The starting design was an 85-residue helical minibinder modelled against SixA, a phosphohistidine phosphatase from Leptonema illini.

Target sequence: MKLVLMRHAEAVEVPEKGERALTAKGHRDAEKMGRMLRSSGWQWTEVRSSPVLRARQTAEHIAPLLHTQHRIDPLLQPGVTPEQFLGGLDGLVQSSAQLCIFHMPDIAYVASRLLGIESSHLFFSPGSALAVNMASRGGECIQIFQYQPDFIG

Starting binder: MPTLEELRKMSAKEIVAEAKRVFRKERDLLEGFAREIAPGVKRGDDEPLDDYLARVAEAAEGEREKVARKYAIFQKWGEQFLRYQ

The predicted pose of the binder on its target:
């Protein structure tokens, strides 16, 4: 079973009002990443996102491209711990994929727990994603790829 | 980049000022750092970030070892972002 950890795409740093929304580049990068994930040919069960605007906007580009549903998941809000994240992973089917869109630094801490790599060595630029193959019996997680939008042509 | 030993000699206010400089274009990391060093300090709905960070620095001064160790991790990400730009 496949788990993809993705940092939301580029967002404005100082919004005029309200929450930080994606930049024009952030919108384009979310679409590029969605097309790249679609090209995997995997069976996607769900796109989960943090409830914040920039993560929701990222997921809104991607879920339709993956032919699956977007679920806003309060668990993925800024500050989620690896223990909370892993405790919220439900019912992953062995041959399925799930996408989780959330935040630095949390995503680096989760990836560190999954891969056994020190978190300071795990860097997630906006819109980047890490795919892992999760063992169903609690065996080791294996990295499949790590991509960022700027690597996609 | 300061070593952990050098960071241990800095006040929480000095480390927060360094974080503001390094993460000026990475608000998620800056806010994440603030949240980790002073989890009891919440940002107000309309509170300017600089005012929030000042309250965070004040609250974290009594825990300078924690602040130094947390920033040592965050600065590695900060250096990556600076080089990436």
């Amino acid at each position: 079973m496949k788990l993809v950890l993705m940092r939301h795409a580029e967002a404005v740093e100082v919004p005029e009002k309200g929450e930080r929304a994606l930049t024009a580049k952030g919108h384009r990068d979310a679409e590029k990443m969605g097309r790249m994930l679609r090209s995997s040919g995997w069976q996607w069960t769900e796109v989960r996102s943090s409830p914040v605007l920039r993560a929701r906007q990222t997921a809104e580009h991607i879920a339709p491209l993956l032919h699956t549903q977007h679920r806003i998941d309060p668990l993925l809000q800024p500050g989620v711990t690896p223990e909370q994240f892993l405790g919220g992973l439900d019912g992953l089917v062995q041959s399925s994929a799930q996408l989780c869109i959330f935040h630095m630094p949390d995503i680096a801490y989760v990836a560190s727990r999954l891969l056994g790599i020190e978190s300071s060595h795990l860097f997630f630029s906006p819109g980047s994603a890490l795919a892992v193959n999760m063992a169903s019996r609690g065996g080791e997680c294996i990295q499949i790829f790590q991509y960022q939008p700027d690597f996609i042509g | 980049m300061p070593t952990l030993e050098e960071l241990r000699k800095m006040s929480a206010k000095e480390i927060v000022a360094e974080a503001k400089r390094v993460f000026r274009k990475e608000r998620d990391l800056l806010e994440g750092f603030a949240r980790e060093i002073a989890p009891g300090v919440k940002r107000g709905d309309d509170e300017p970030l600089d005012d929030y960070l000042a309250r965070v620095a004040e609250a974290a001064e009594g825990e300078r070892e924690k602040v130094a160790r947390k920033y040592a991790i965050f600065q590695k990400w900060g250096e990556q972002f600076l080089r990436y730009q």

The binder met SixA mainly through helices 3 and 5. Helix 3 and the loop before it faced a basic site formed by target Arg7, His8, Arg20 and Arg54, while helix 5 lay across a more hydrophobic surface that included target Met104, Pro105, Tyr109 and Phe123. All structures and binding effects described here were predicted computationally, and none is an experimental result.

## Mutant 1: F74L

Binder Phe74, in helix 5, rested against target Pro105. Its replacement by leucine came out behind the starting design in the prediction. The mutant could not be placed reliably on the target, but a flat aromatic face probably suited the proline ring better than a branched side chain.

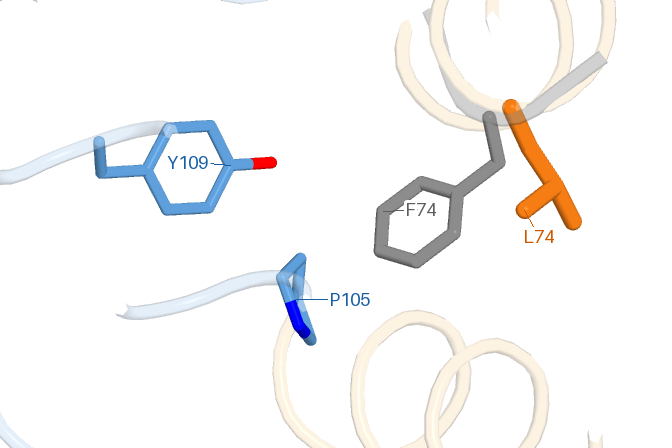
F74L near target Pro105 and Tyr109, with the old side chain in gray, the new one in orange and target residues in blue. Throughout, dashed lines are the polar contacts of just the one model drawn; the description keeps to bonds found in a majority of the models.

## Mutant 2: D28N

Binder Asp28, in helix 3, formed salt bridges with target Arg7, Arg20 and Arg54 and a hydrogen bond with His8. Asparagine was computed to be strongly unfavorable, and no dependable binding pose emerged. Because asparagine is similar in shape but neutral, the arginine cluster most likely needed the negative charge.

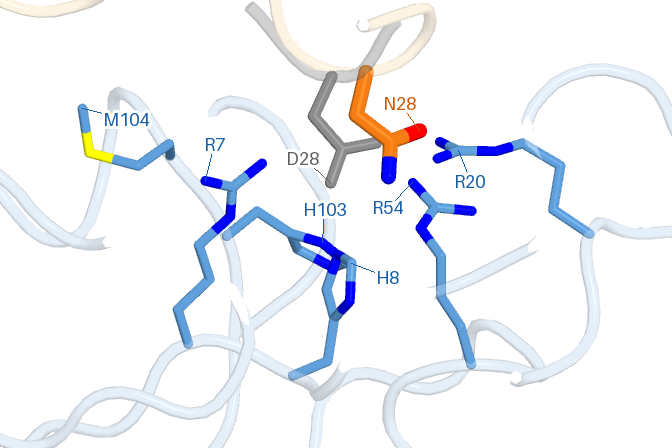
D28N laid onto the earlier pose, among target Arg7, His8, Arg20 and Arg54.

## Mutant 3: E26A, R27L, E36N, F74A

In the binder, loop residue Glu26 paired with target Arg7, and Arg27 in helix 3 touched target Glu13, with a backbone hydrogen bond between them. Binder Glu36 hydrogen-bonded to target Tyr109, and Phe74 met target Pro105. The combined mutant came out far behind in the prediction, with its placement uncertain. Losing a salt bridge and an aromatic contact may have contributed, but the effects could not be separated.

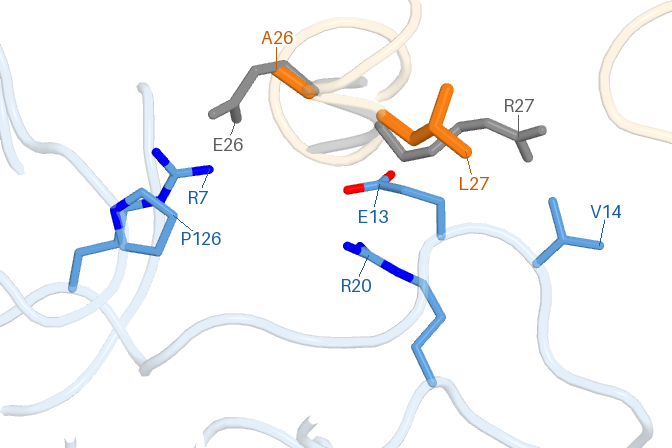
R27L and E26A superimposed on the earlier pose, near target Arg7, Glu13 and Arg20.

## Mutant 4: R27F

Phenylalanine replaced binder Arg27, the neighbor of target Glu13. The mutant came out level in the prediction and was not kept. The ring touched target Glu13 and Arg20 without the backbone hydrogen bond, so gains and losses may have cancelled.

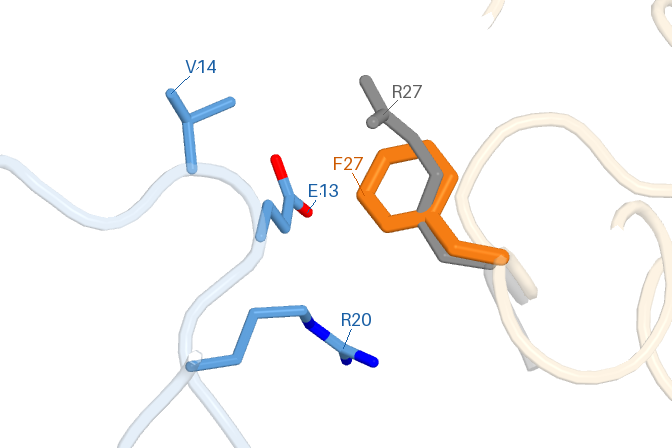
R27F beside target Glu13, Val14 and Arg20.

## Mutant 5: W77L

Binder Trp77, in helix 5, lay against target Met104, Pro105, Ala108, Tyr109, Ser119 and Ser120, and hydrogen-bonded to the backbone of Ser119 and Leu122. Leucine was computed to be highly unfavorable and gave no trustworthy pose. Being smaller and lacking the indole NH, it presumably could neither fill this site nor preserve its hydrogen bonding.

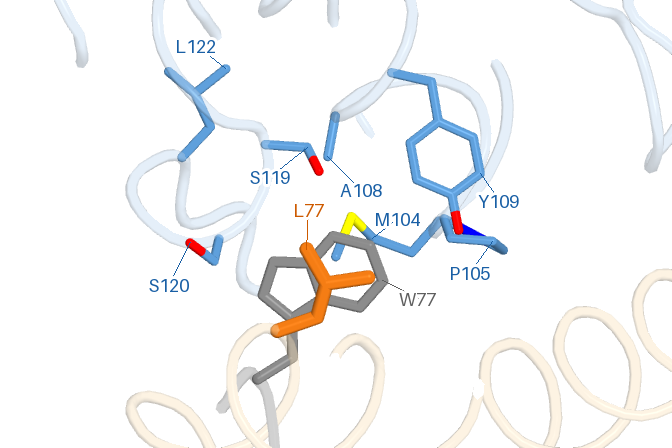
W77L among target Met104, Pro105, Tyr109, Ser119 and Leu122.

## Mutant 6: R27L

Binder Arg27, next to target Glu13, became leucine, this time as a lone substitution. It came out ahead in the prediction and replaced the starting design as the running best. Leu27 touched target Glu13 and Arg20. Removing a positive charge near Arg20 may have helped, but phenylalanine had done so without benefit, suggesting that leucine's size or shape also mattered.

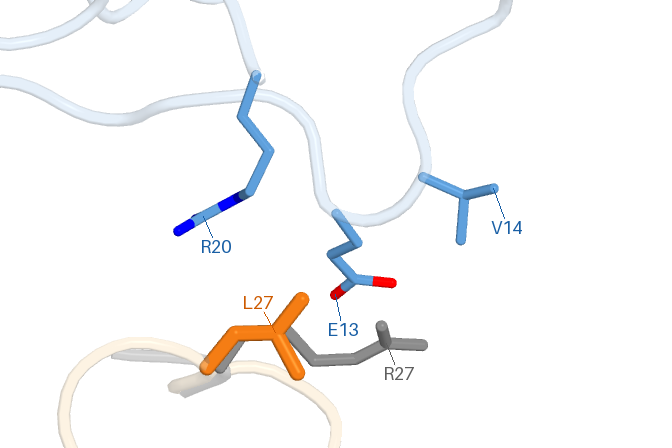
R27L beside target Glu13, Val14 and Arg20.

## Mutant 7: K25F, L29H

Binder Lys25, in the loop before helix 3, leaned on target Glu13, while Leu29 in that helix covered target Met104 and Pro105. Substituting both was computed to be very unfavorable, and the binding pose was left unresolved. Polar histidine may have suited the hydrophobic patch poorly, although losing the lysine beside an acidic residue was also a possible cause.

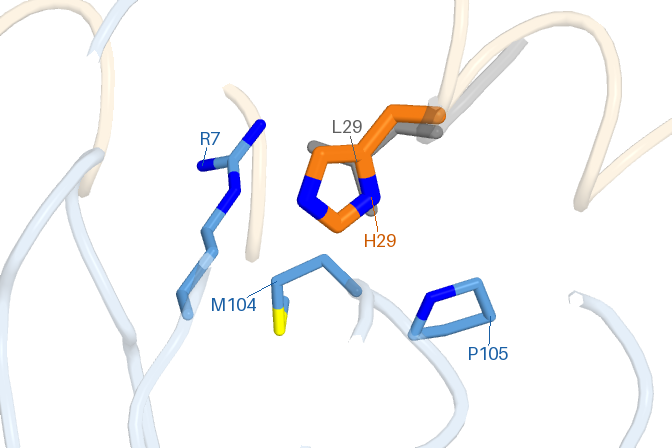
L29H laid onto the earlier pose, near target Arg7, Met104 and Pro105.

## Mutant 8: L49I

Binder Leu49, in helix 4, had no persistent contact with SixA. Isoleucine was computed to be neutral and was not adopted. It likewise stayed off the interface, and the binder apparently tolerated the conservative exchange.

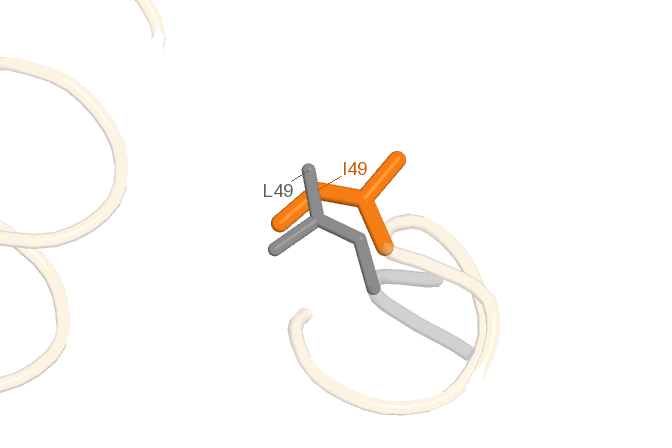
L49I, with no target residue close enough to draw.

## Mutant 9: E26D, L82E

Binder Glu26 formed a salt bridge with target Arg7, whereas Leu82 in helix 5 had no regular target partner. The double mutant came out ahead in the prediction and became the running best. Asp26 kept the salt bridge, and Glu82 made no lasting contact. Elsewhere, binder Tyr84 gained contact with target Pro126, and binder Leu29 lost contact with target Pro105. A shorter, less flexible acid or a more polar helix surface might have helped, but neither substitution was tested alone.

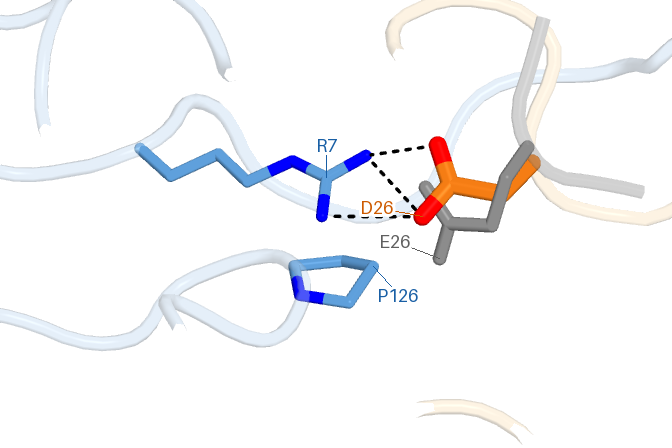
E26D near target Arg7 and Pro126.

## Mutant 10: Y84S

Binder Tyr84, at the end of helix 5, lay against target Ser125, Pro126 and Gln148. Serine left the prediction essentially unchanged, so tyrosine stayed. Ser84 only grazed target Phe123, Ser125 and Asp150, and binder Lys76 lost contact with target Ser120. The tyrosine's packing therefore seemed to contribute little.

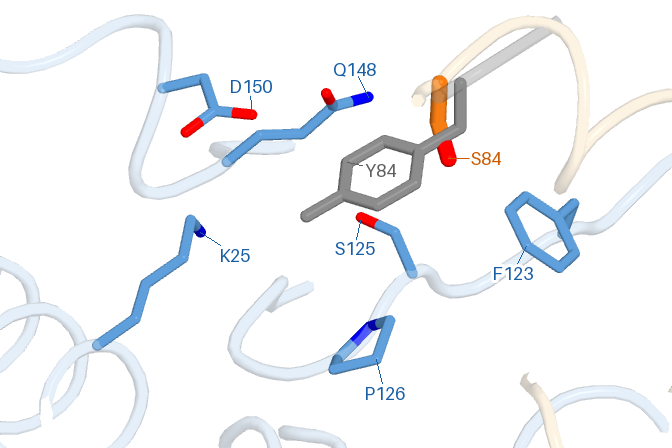
Y84S near target Phe123, Ser125, Pro126, Gln148 and Asp150.

## Mutant 11: F74Y

This substitution added a hydroxyl to binder Phe74, the ring against target Pro105. It was computed to be favorable and was carried forward. Tyr74 retained the proline contact, consistent with the aromatic preference suggested by F74L. No new contact explained its advantage over phenylalanine.

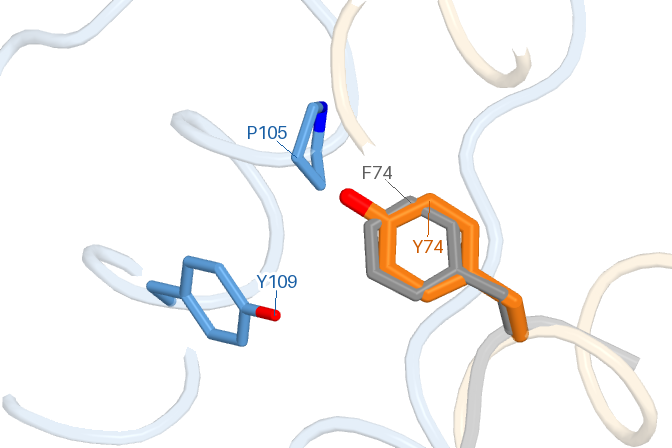
F74Y near target Pro105 and Tyr109.

## Mutant 12: D45P

Binder Asp45 sat in a loop off the interface. Proline came out about even with the running best in the prediction and was not retained. It did not engage SixA either, and binder Tyr84 lost contact with target Pro126 at no apparent cost.

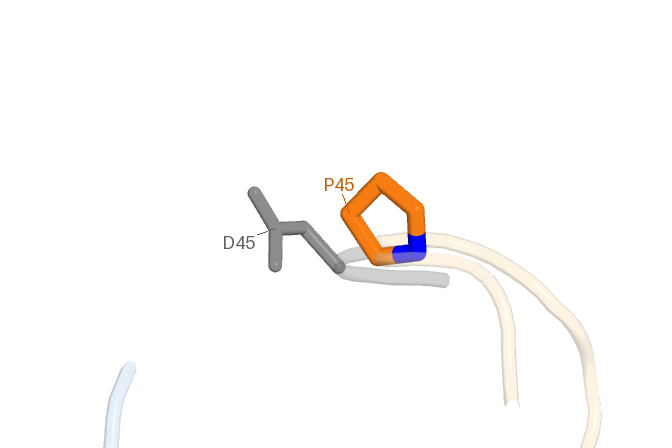
D45P, with no target residue within drawing range.

## Mutant 13: R43K

Binder Arg43, in the same loop, also lacked a stable target contact. Lysine made no appreciable difference to the prediction, and arginine stayed. The new side chain kept the charge and remained off the interface, which probably explained the result.

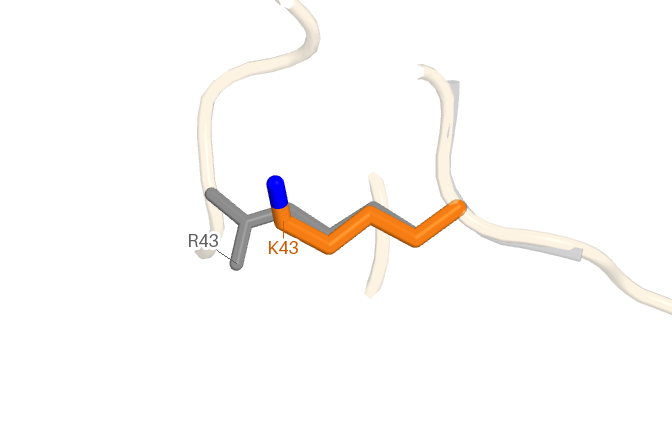
R43K, with no target residue near enough to show.

## Mutant 14: P2F, F23L, A72V, Y84S

Binder Pro2 near the N-terminus, Phe23 in helix 2 and Ala72 in helix 5 made no sustained target contacts, while Tyr84 touched target Ser125 and Pro126. Together the substitutions came out ahead in the prediction, and all entered the running best.

Of the new residues, only Ser84 reached the target, brushing Phe123, Ser125 and Asp150. Binder Phe81 gained contact with target Pro126, and Trp77 lost contact with target Ser120. Since Y84S alone had been neutral earlier, the others may have adjusted packing within the binder, but the contacts did not establish a cause.

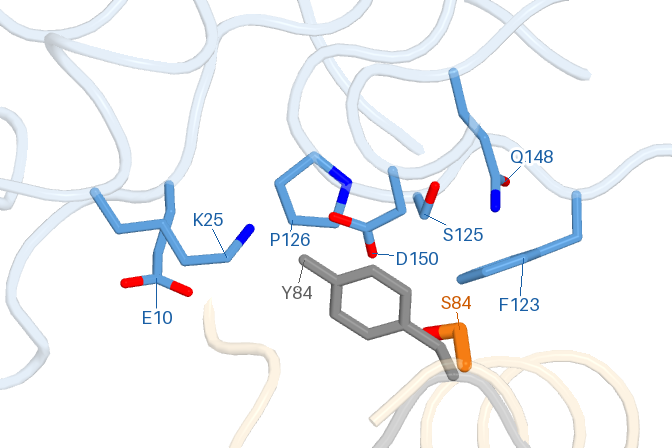
Y84S with target Phe123, Ser125, Pro126 and Asp150.

## Mutant 15: E36M

Binder Glu36, in helix 3, both touched and hydrogen-bonded to target Tyr109. Methionine was computed to be unfavorable and was dropped. It kept the packing but lost the hydrogen bond. Binder Lys70 also lost its bond to Tyr109, while binder Tyr74 gained one. Glutamate may have organized a polar network around the target's hydroxyl that this new bond could not replace.

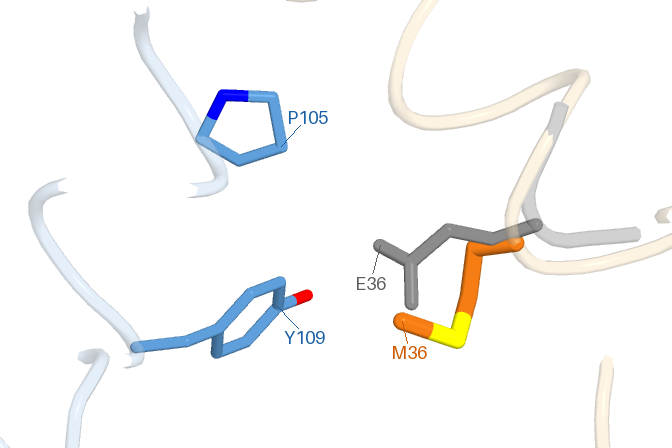
E36M near target Pro105 and Tyr109.

## Mutant 16: D26E, L30F, R35H, W77F

Binder Asp26 paired with target Arg7, and Trp77 filled the site between target Met104 and Phe123. In binder helix 3, Leu30 had no consistent partner on SixA, and Arg35 lay against target Pro78 and Gly79. The mutant came out far behind in the prediction and could not be positioned with confidence. Loss of the tryptophan was a plausible contributor, given W77L, but no individual effect was isolated.

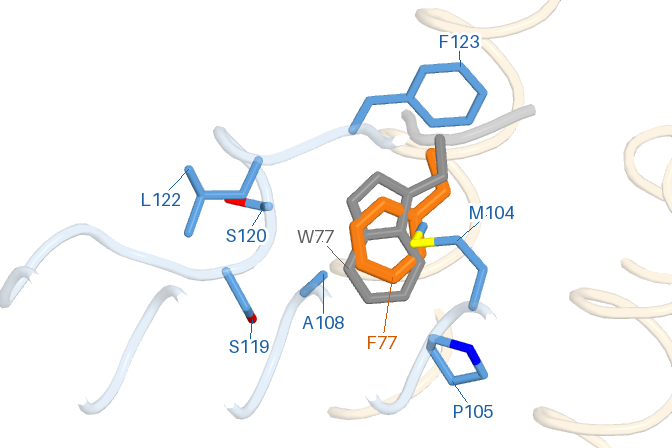
W77F among target Met104, Pro105, Ser119, Leu122 and Phe123.

## Mutant 17: R24G

Binder Arg24, in the loop before helix 3, made only glancing contact with target Glu13. Glycine was computed to be neutral, leaving the running best unchanged. The contact disappeared and had probably mattered little.

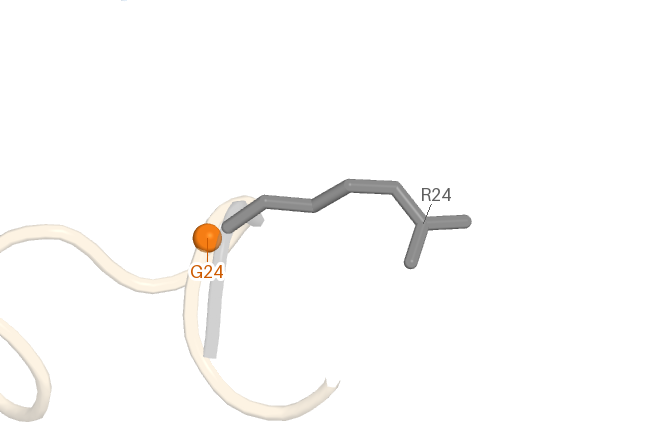
R24G, with no target residue close enough to appear.

## The final design

Mutant 14 was the overall best and came out far ahead of the start in the prediction, with a confidently modelled interface. It carried P2F, F23L, E26D, R27L, A72V, F74Y, L82E and Y84S.

Final binder: MFTLEELRKMSAKEIVAEAKRVLRKDLDLLEGFAREIAPGVKRGDDEPLDDYLARVAEAAEGEREKVARKYVIYQKWGEQFERSQ

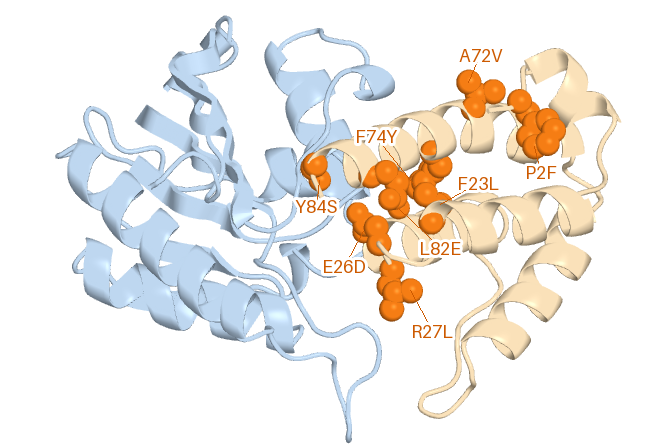
The whole final complex, with the target in pale blue, the binder in pale orange and side chains that differ from the start as orange spheres.

## What SixA wants from a binder

The predictions favored a binder anchored by a carboxylate at position 28, facing target Arg7, Arg20 and Arg54, and a tryptophan at 77, combining broad packing with hydrogen bonding to the target backbone. Around these anchors, they preferred leucine at 27 beside target Glu13 and Arg20, an aromatic ring at 74 against target Pro105 (tyrosine did best), and a hydrogen-bonding glutamate at 36 toward target Tyr109.

The best design also kept an acid at 26 for target Arg7 and leucine at 29 against target Met104, although these positions were varied only in combinations. Single substitutions at binder positions 24, 43, 45, 49 and 84 made little predicted difference. The changes to avoid, according to the predictions, were neutralizing Asp28, replacing the rings at 74 or 77 with a smaller aliphatic side chain, and giving up the polar contact at 36.